Target, ribosome maturation factor RimP: MDYAKIESAVDNAANDNGAFLVELELKPNNIIVAYVDSDKGLSIDQIKMINRQIESDLDRDVEDFNLTVSSPDLNRPLKIWRQYKKNIGRDLKVKFKDRQEEGMLEKVETDYLVLSIPNKKKSAPNVELEIQFADIAEAKVAIRFKKKF

Starting minibinder: SEELASTQQQFEDAQATMRRQLSSFLKNQAAEAGKMSPREKRQDDQILQIRLKNYQVELDMLRDAIIEIAEEEQ

Computed backbone of the complex, before any changes:
């Protein structure tokens, strides 16, 4: 199957159902894995609707395929700008350059994000750290933010 | 402790969300039972299994956090 045709069908189905495409994998033997996410939290019923729309839009009479539509679990790294945007206010663990920092995600701009990190000095205000997206190796939602020292 | 209580509440909220989503899915699936093709049923089951796995990942992470907080507070 043509990757561009598959990507278009998947992208349209996600957008029509209140979601967005995060990642599309085309594996051997016409196995299609689409990861979708949403700004407001993705329901099981939304994934079902997305799946059915892709199945309807792709022509099985031309070529058979195996479709999996899934959402990222909490442990999966954030991949696209829109996922960072939806997580403003949450704690992130970010690996960038040779560093790793944990903090609350305060801002997401076009080229960078800002983390609010506890100050080493107990009484001092949190430190704001600007991190360029180009420098990020991996970013994940953190369940537990380390206590302010 | 406030951190422990808050994390326990997050765990309970995640469980409640999972139960609500599962209940809605099963109700809708039952309403469609006579209309579903075998392929649609297989795909619906796969979607449910993937989502339950995702909820389990979240619950496991929250459970681990609760244990860590409780051990530190002892």
């Amino acid at each position: 199957m043509d990757y561009a045709k598959i990507e278009s069908a998947v992208d349209n189905a996600a957008n029509d159902n209140g979601a967005f495409l995060v990642e599309l994998e085309l594996k051997p033997n016409n196995i299609i894995v689409a990861y979708v996410d949403s700004d407001k939290g993705l329901s099981i019923d939304q994934i079902k609707m997305i799946n059915r729309q892709i199945e309807s839009d792709l022509d099985r009479d031309v070529e058979d395929f195996n479709l999996t539509v899934s959402s990222p679990d909490l442990n999966r790294p954030l991949k696209i700008w829109r996922q960072y945007k939806k997580n403003i206010g949450r704690d992130l663990k970010v690996k960038f350059k040779d560093r790793q920092e944990e903090g609350m995600l305060e801002k997401v701009e076009t080229d960078y994000l800002v983390l609010s990190i506890p100050n080493k000095k107990k009484s001092a205000p949190n430190v704001e750290l600007e991190i360029q997206f180009a420098d990020i190796a991996e970013a994940k939602v953190a369940i537990r933010f380390k206590k302010k020292f | 402790s406030e951190e422990l209580a808050s994390t326990q509440q997050q765990f309970e909220d995640a469980q409640a969300t999972m139960r609500r989503q599962l209940s809605s899915f099963l109700k809708n699936q039952a309403a469609e039972a006579g209309k579903m093709s075998p392929r649609e049923k297989r795909q619906d089951d796969q979607i449910l299994q993937i989502r339950l796995k995702n909820y389990q990942v979240e619950l496991d992470m929250l459970r681990d956090a609760i244990i860590e907080i409780a051990e530190e507070e002892q």

The site runs from a target helix bearing Ile44, Asp45, Ile47, Lys48, Arg52 and Glu55, across a strand, to target loops bearing Ser71, Asp73, Leu74, Ile143 and Arg144. The binder covers it with two helices. Residues below belong to the binder unless marked as the target's. All structures and outcomes are computed predictions, assessed at the interface, rather than measurements.

Q: What does Gln29Asn do in the first helix?

A: The variant is predicted to bind more tightly and becomes the current lead. Either amide only grazes target Lys48, and Gln21 and Arg51 lose hydrogen bonds, so the contacts do not explain the gain.

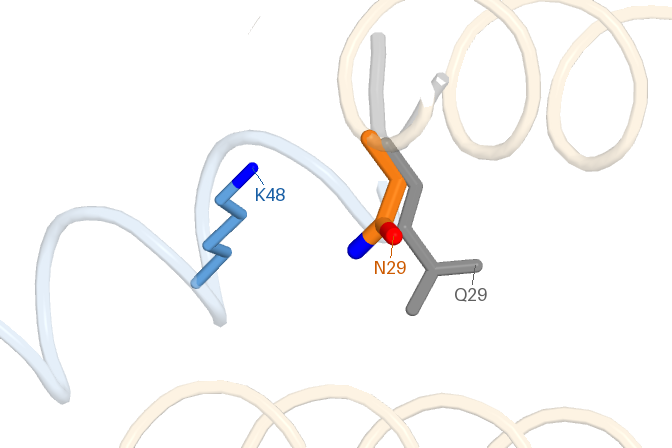
Gln29Asn beside target Lys48, with the old side chain gray, the new one orange and the target blue. Only one of the repeated predictions is pictured each time, with dashes for its possible hydrogen bonds; the discussion ignores those that don't recur across predictions.

Q: What about Arg39Lys with Glu58Asp, both in the second helix?

A: Predicted binding is about the same, so the lead stays. Lys39 keeps the salt bridge to target Glu55 but loses arginine's hydrogen bond to the backbone of target Phe65. Asp58 gains one to the backbone of target Leu74 but approaches negatively charged target Asp73. These effects may cancel.

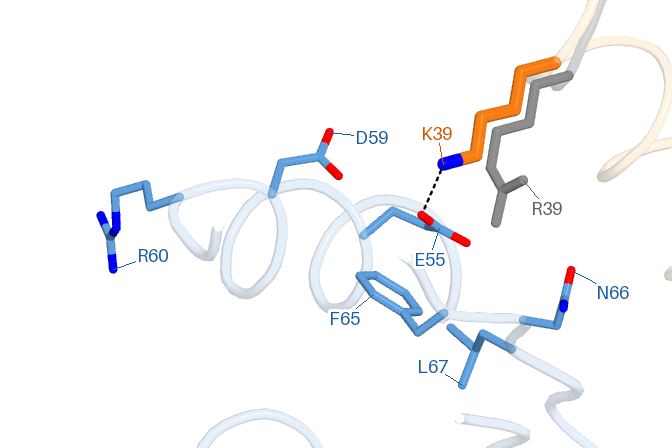
Arg39Lys near target Glu55, Arg60 and Phe65.

Q: How does Phe25Pro fare in the first helix?

A: It is predicted to bind far worse, with no reliable placement on the target. The phenylalanine ring rests against target Ile44 and Lys48. Proline removes that surface and, lacking a backbone NH, probably disturbs the helix.

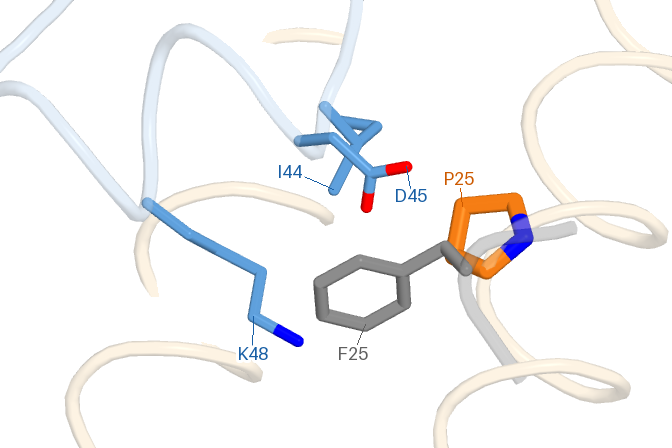
Phe25Pro with target Ile44, Asp45 and Lys48.

Q: And Leu48Trp in the second helix?

A: This variant is predicted to bind far more weakly. Tryptophan presses against target Ile44, which leucine only brushes, but Gln21 loses its packing there and Ser24 its hydrogen bond to target Asp45. The large ring may crowd the first helix.

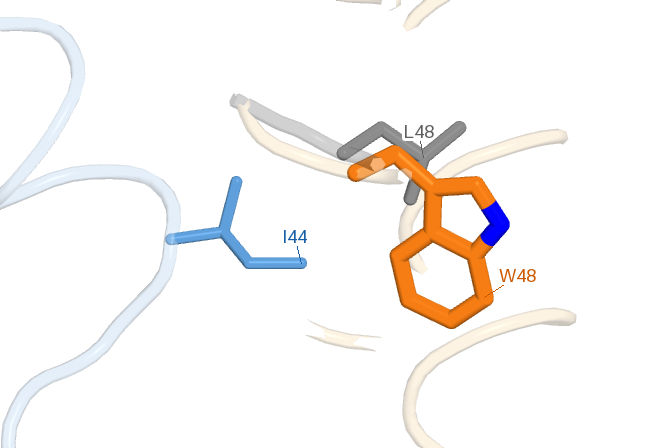
Leu48Trp beside target Ile44.

Q: What happens with Glu3Arg, Ile47Leu and Leu48Phe together?

A: Predicted binding is far worse. Reversing the charge at position 3 removes a salt bridge to target Arg144. Leu47 trades contact with target Asn51 for target Ile44, Phe48 finds no lasting partner, and the first helix loses hydrogen bonds to target Asp45. No single mutation can be blamed.

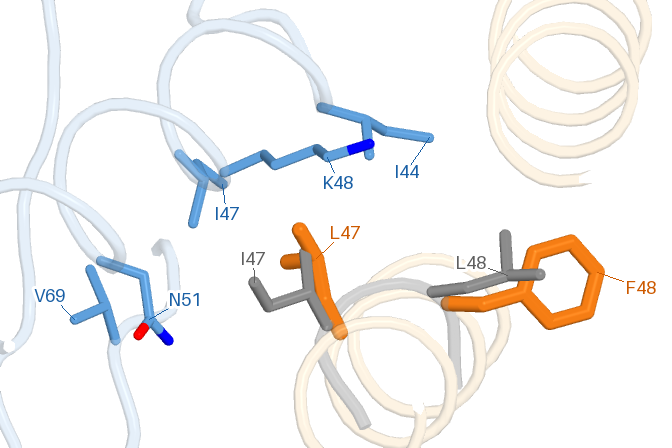
Ile47Leu and Leu48Phe near target Ile44, Ile47, Lys48 and Asn51.

Q: What follows from Gln43Phe in the second helix?

A: The variant is predicted to bind much more weakly, and its position is uncertain. Gln43 hydrogen-bonds to target Glu55. A phenyl ring cannot replace that bond and may be too bulky for this polar spot.

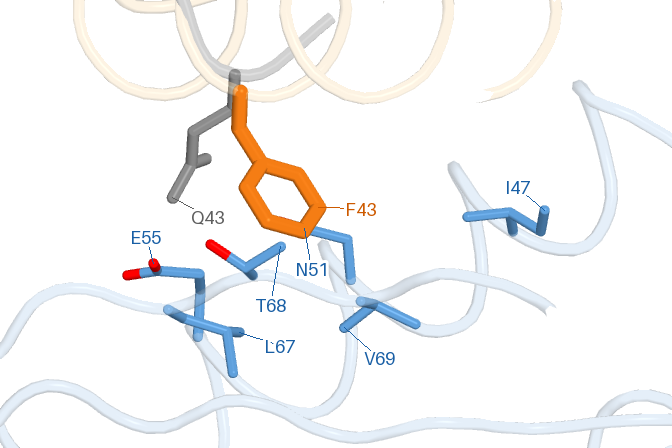
Gln43Phe, overlaid on the lead's pose, near target Asn51, Glu55 and Leu67.

Q: Suppose we pair Ser24His with Glu68Tyr, one in each helix?

A: The pair is predicted to bind worse. His24 loses serine's hydrogen bond to target Asp45, while Tyr68 exchanges salt bridges with target Arg144 and Lys146 for contact with target Phe145. The new packing apparently does not repay the polar losses.

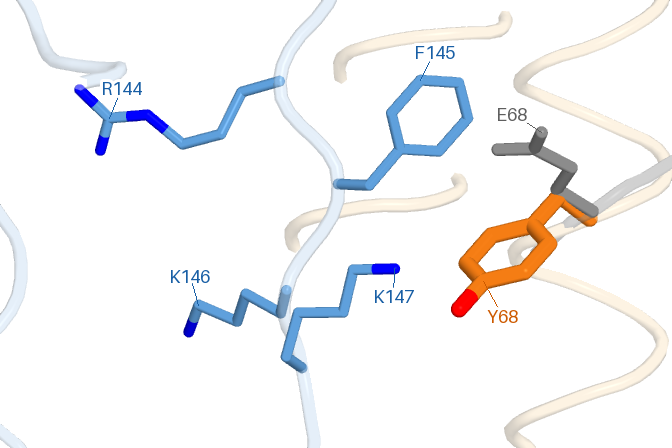
Glu68Tyr with target Arg144, Phe145 and Lys146.

Q: What do Asp44His and Leu62Val do in the second helix?

A: Predicted binding is far weaker, with no dependable arrangement of the complex. Asp44 forms salt bridges with target Lys48 and Arg52, and Leu62 lies against target Ile143. Losing the negative charge is a plausible cause, though neither mutation is tested alone.

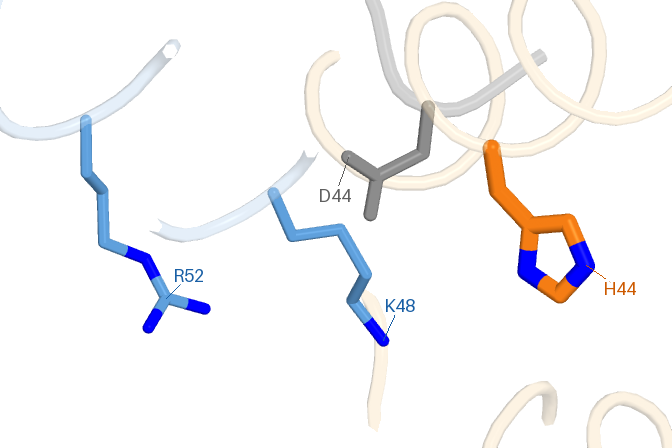
Asp44His beside target Lys48 and Arg52.

Q: How about Ser24Tyr and Phe25Ile, plus Met36Gln in the connecting loop?

A: This variant is predicted to bind more weakly. Tyr24 still hydrogen-bonds to target Asp45, and position 36 still skims target Arg52. Ile25 retains contact with target Ile44 but not target Lys48, while Gln21 and Asn28 lose contacts, suggesting a less snug first helix.

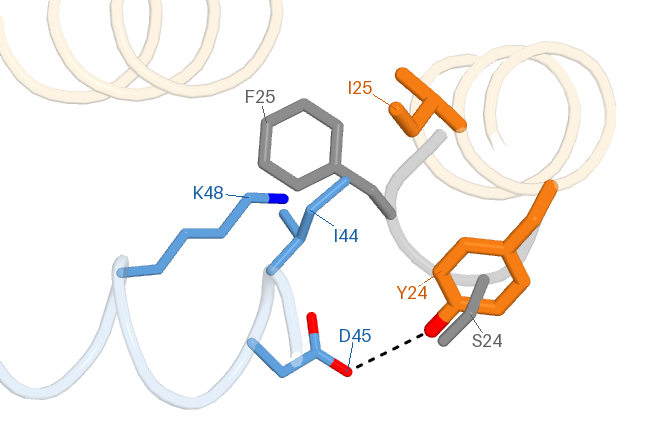
Phe25Ile and Ser24Tyr with target Ile44, Asp45 and Lys48.

Q: What comes of Leu22Val, Leu52Lys and Leu62Tyr?

A: The variant is predicted to bind better, and all three mutations enter the current lead. Position 22 remains marginal, position 52 has no stable target contact, and Tyr62 meets target Ile143 as leucine does. Gln21, Gln43 and Arg51 gain hydrogen bonds while Ser24 loses one, so the benefit may be indirect.

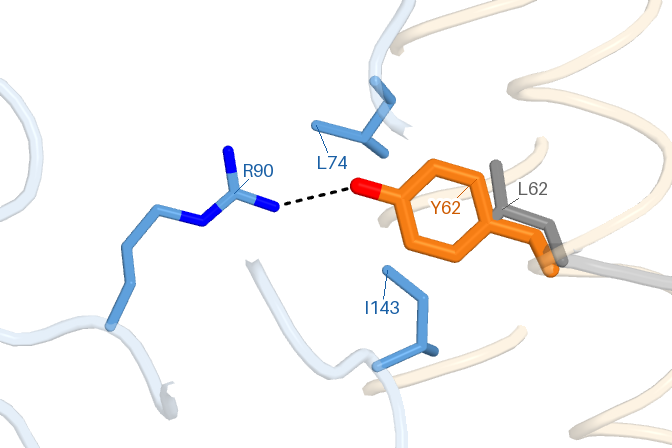
Leu62Tyr near target Leu74, Arg90 and Ile143.

Q: What if Phe25Leu accompanies Arg39Glu?

A: The result is predicted to bind far worse. Leu25 keeps contact with target Ile44 and Lys48 but loses target Asp45. Glu39 turns repulsion from target Arg60 into a salt bridge, yet now faces the like charge of target Glu55, and Gln43 loses its hydrogen bonds. Either mutation could be responsible.

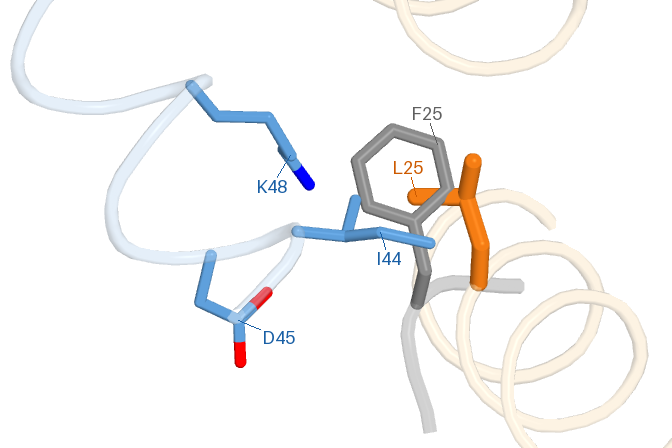
Phe25Leu with target Ile44, Asp45 and Lys48.

Q: Where do Ile47Gln and Met61Trp take the second helix?

A: Predicted binding is much weaker. Gln47 gains a hydrogen bond to the backbone of target Val69 but gives up packing against target Lys48 and Asn51. Trp61 keeps methionine's partners. Burying a polar group at 47 may be costly, though tryptophan's bulk could also matter.

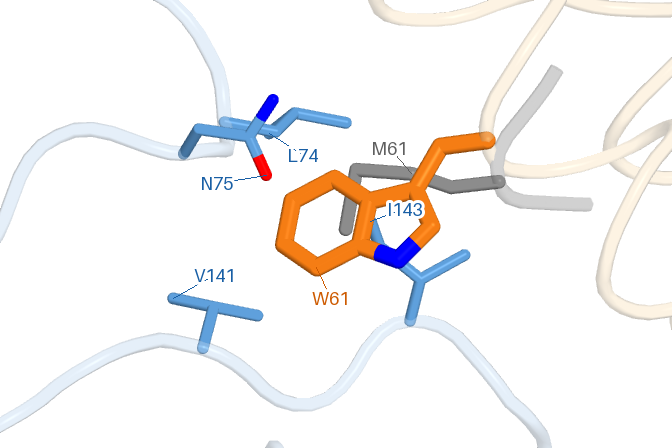
Met61Trp near target Leu74, Asn75 and Ile143.

Q: And Arg51Leu with Met61Tyr?

A: Predicted binding is essentially unchanged, and neither is kept. Leu51 still touches target Ile44 but loses the hydrogen bonds to target Leu42 and Ser71. Tyr61 reaches target Val141 and hydrogen-bonds to the backbone of target Ala142, perhaps compensating.

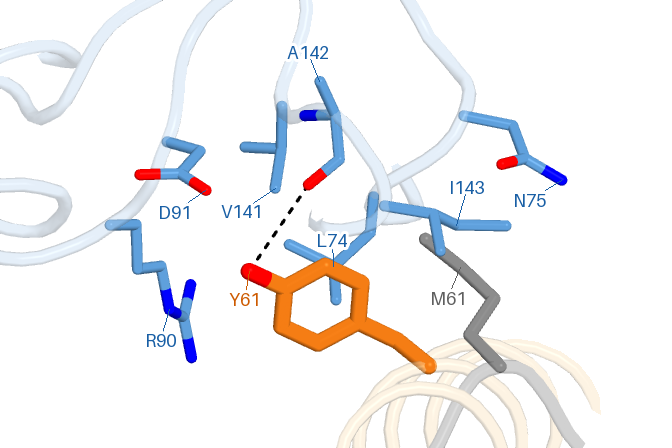
Met61Tyr with target Leu74, Val141, Ala142 and Ile143.

Q: What is the effect of Ser6Asp, Tyr62Leu and Ile66Met?

A: The variant is predicted to bind about as well, leaving the lead in place. Positions 6 and 66 make no persistent target contact before or after, and leucine preserves the hydrophobic contact with target Ile143.

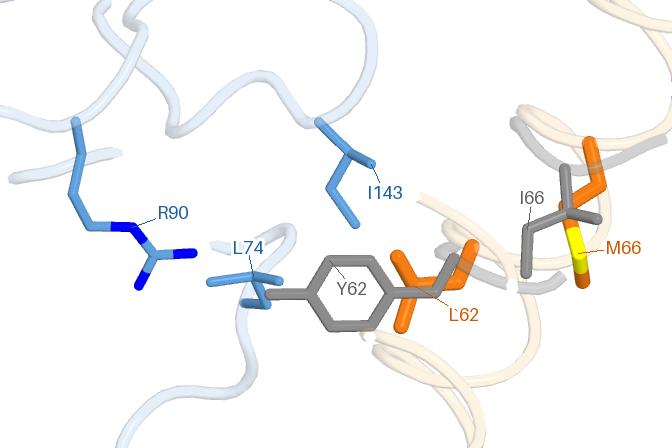
Tyr62Leu and Ile66Met with target Leu74, Arg90 and Ile143.

Q: How do Met36Lys and Arg51Gln fare?

A: This variant is predicted to bind more tightly and becomes the current lead. Gln51 loses the bond to target Leu42 but keeps packing against target Ile44 and Ile47 and hydrogen-bonding to target Ser71. A neutral amide may suit that partly hydrophobic patch. Lys36 brings a like charge near target Arg52, yet Ser24 and Arg39 regain polar contacts. The credit cannot be divided.

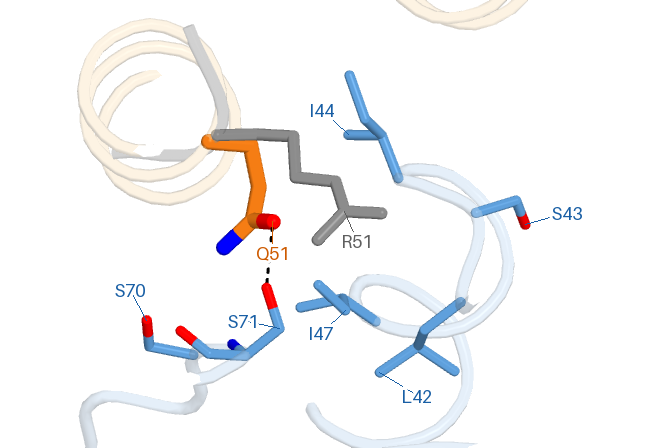
Arg51Gln near target Leu42, Ile44, Ile47 and Ser71.

Q: What about Glu40Gln with Tyr62Leu on this lead?

A: Predicted binding holds level, and the lead stays. Both positions keep their packing, while a salt bridge to target Arg52 and a hydrogen bond to target Arg90 disappear. Those bonds seem dispensable here.

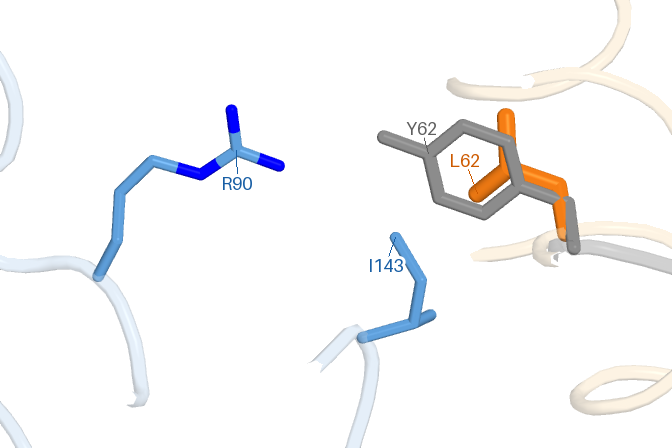
Tyr62Leu beside target Arg90 and Ile143.

Q: What does Leu48Lys do?

A: It makes little predicted difference and is not kept. Only a glancing contact with target Ile44 is lost. Flexible lysine can presumably turn toward solvent, avoiding the crowding suspected with tryptophan.

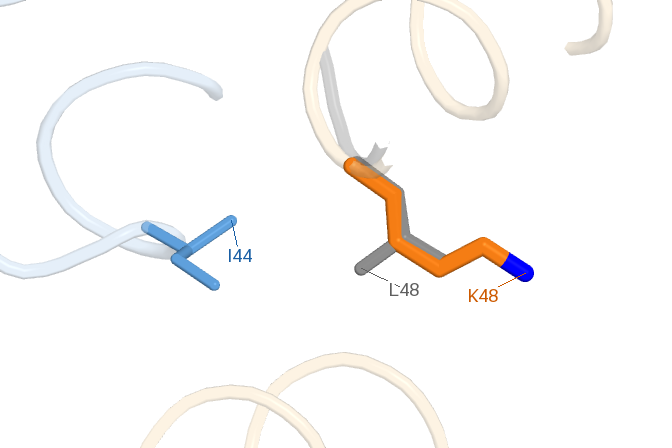
Leu48Lys with target Ile44.

Q: Suppose we combine Glu3Asp, Asn54His and Ile69Trp?

A: The combination is predicted to bind worse. His54 keeps the backbone hydrogen bond to target Ser71 but loses the side-chain one. Asp3 and Trp69 leave target Arg144 for target Phe145, and Glu72 loses its salt bridge to that arginine. Either region could account for the decline.

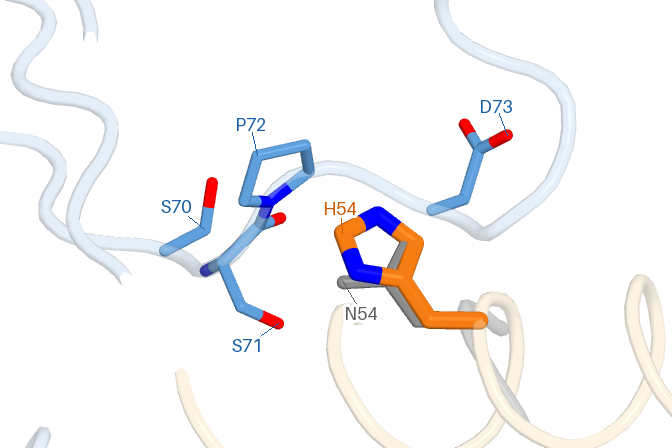
Asn54His near target Ser71 and Asp73.

Q: What happens with Glu32Trp, Gln51Ile and Val57His?

A: The variant is predicted to bind far more weakly and cannot be placed with confidence. In the lead, Glu32 pairs with target Lys48, Gln51 hydrogen-bonds to target Ser71, and Val57 sits against target Asp73. Lost polar bonds and added bulk may both contribute.

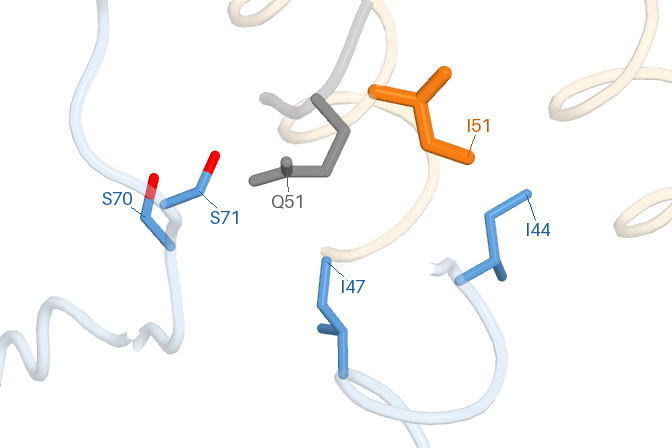
Gln51Ile with target Ile44, Ile47 and Ser71.

The best design carries Leu22Val, Gln29Asn, Met36Lys, Arg51Gln, Leu52Lys and Leu62Tyr. It is predicted to bind far better than the start, with a confidently modelled interface.

Its sequence: SEELASTQQQFEDAQATMRRQVSSFLKNNAAEAGKKSPREKRQDDQILQIQKKNYQVELDMYRDAIIEIAEEEQ

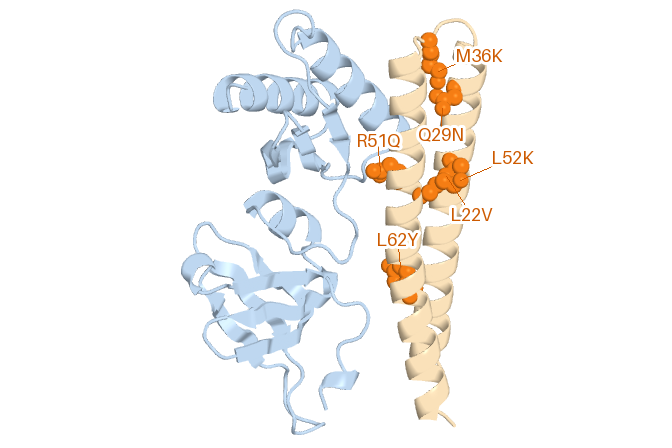
The final complex, with the target pale blue, the binder pale orange and side chains that differ from the start as orange spheres.

What, then, does RimP want from a binder? Along the target helix, the predictions favor hydrophobic packing from an aromatic Phe25 and a branched Ile47, surrounded by matching polar groups. Acidic Glu32 and Asp44 serve the basic patch of target Lys48 and Arg52, Gln43 and a positive residue at 39 meet target Glu55, and Ser24 and Asn28 hydrogen-bond to target Asp45.

Along the target loops, they favor amides at 51 and 54 for target Ser71, hydrophobic surface at 61 and 62 for target Ile143, and Glu3, Ile69 and Glu72 around target Arg144. Single mutations support Phe25 and Gln43 most directly, while the other preferences rest on contacts and combined changes.

The predictions argue against proline at 25, large aromatic rings at 43 or 48, and combinations that strip the partners from target Lys48, Glu55 or Arg144.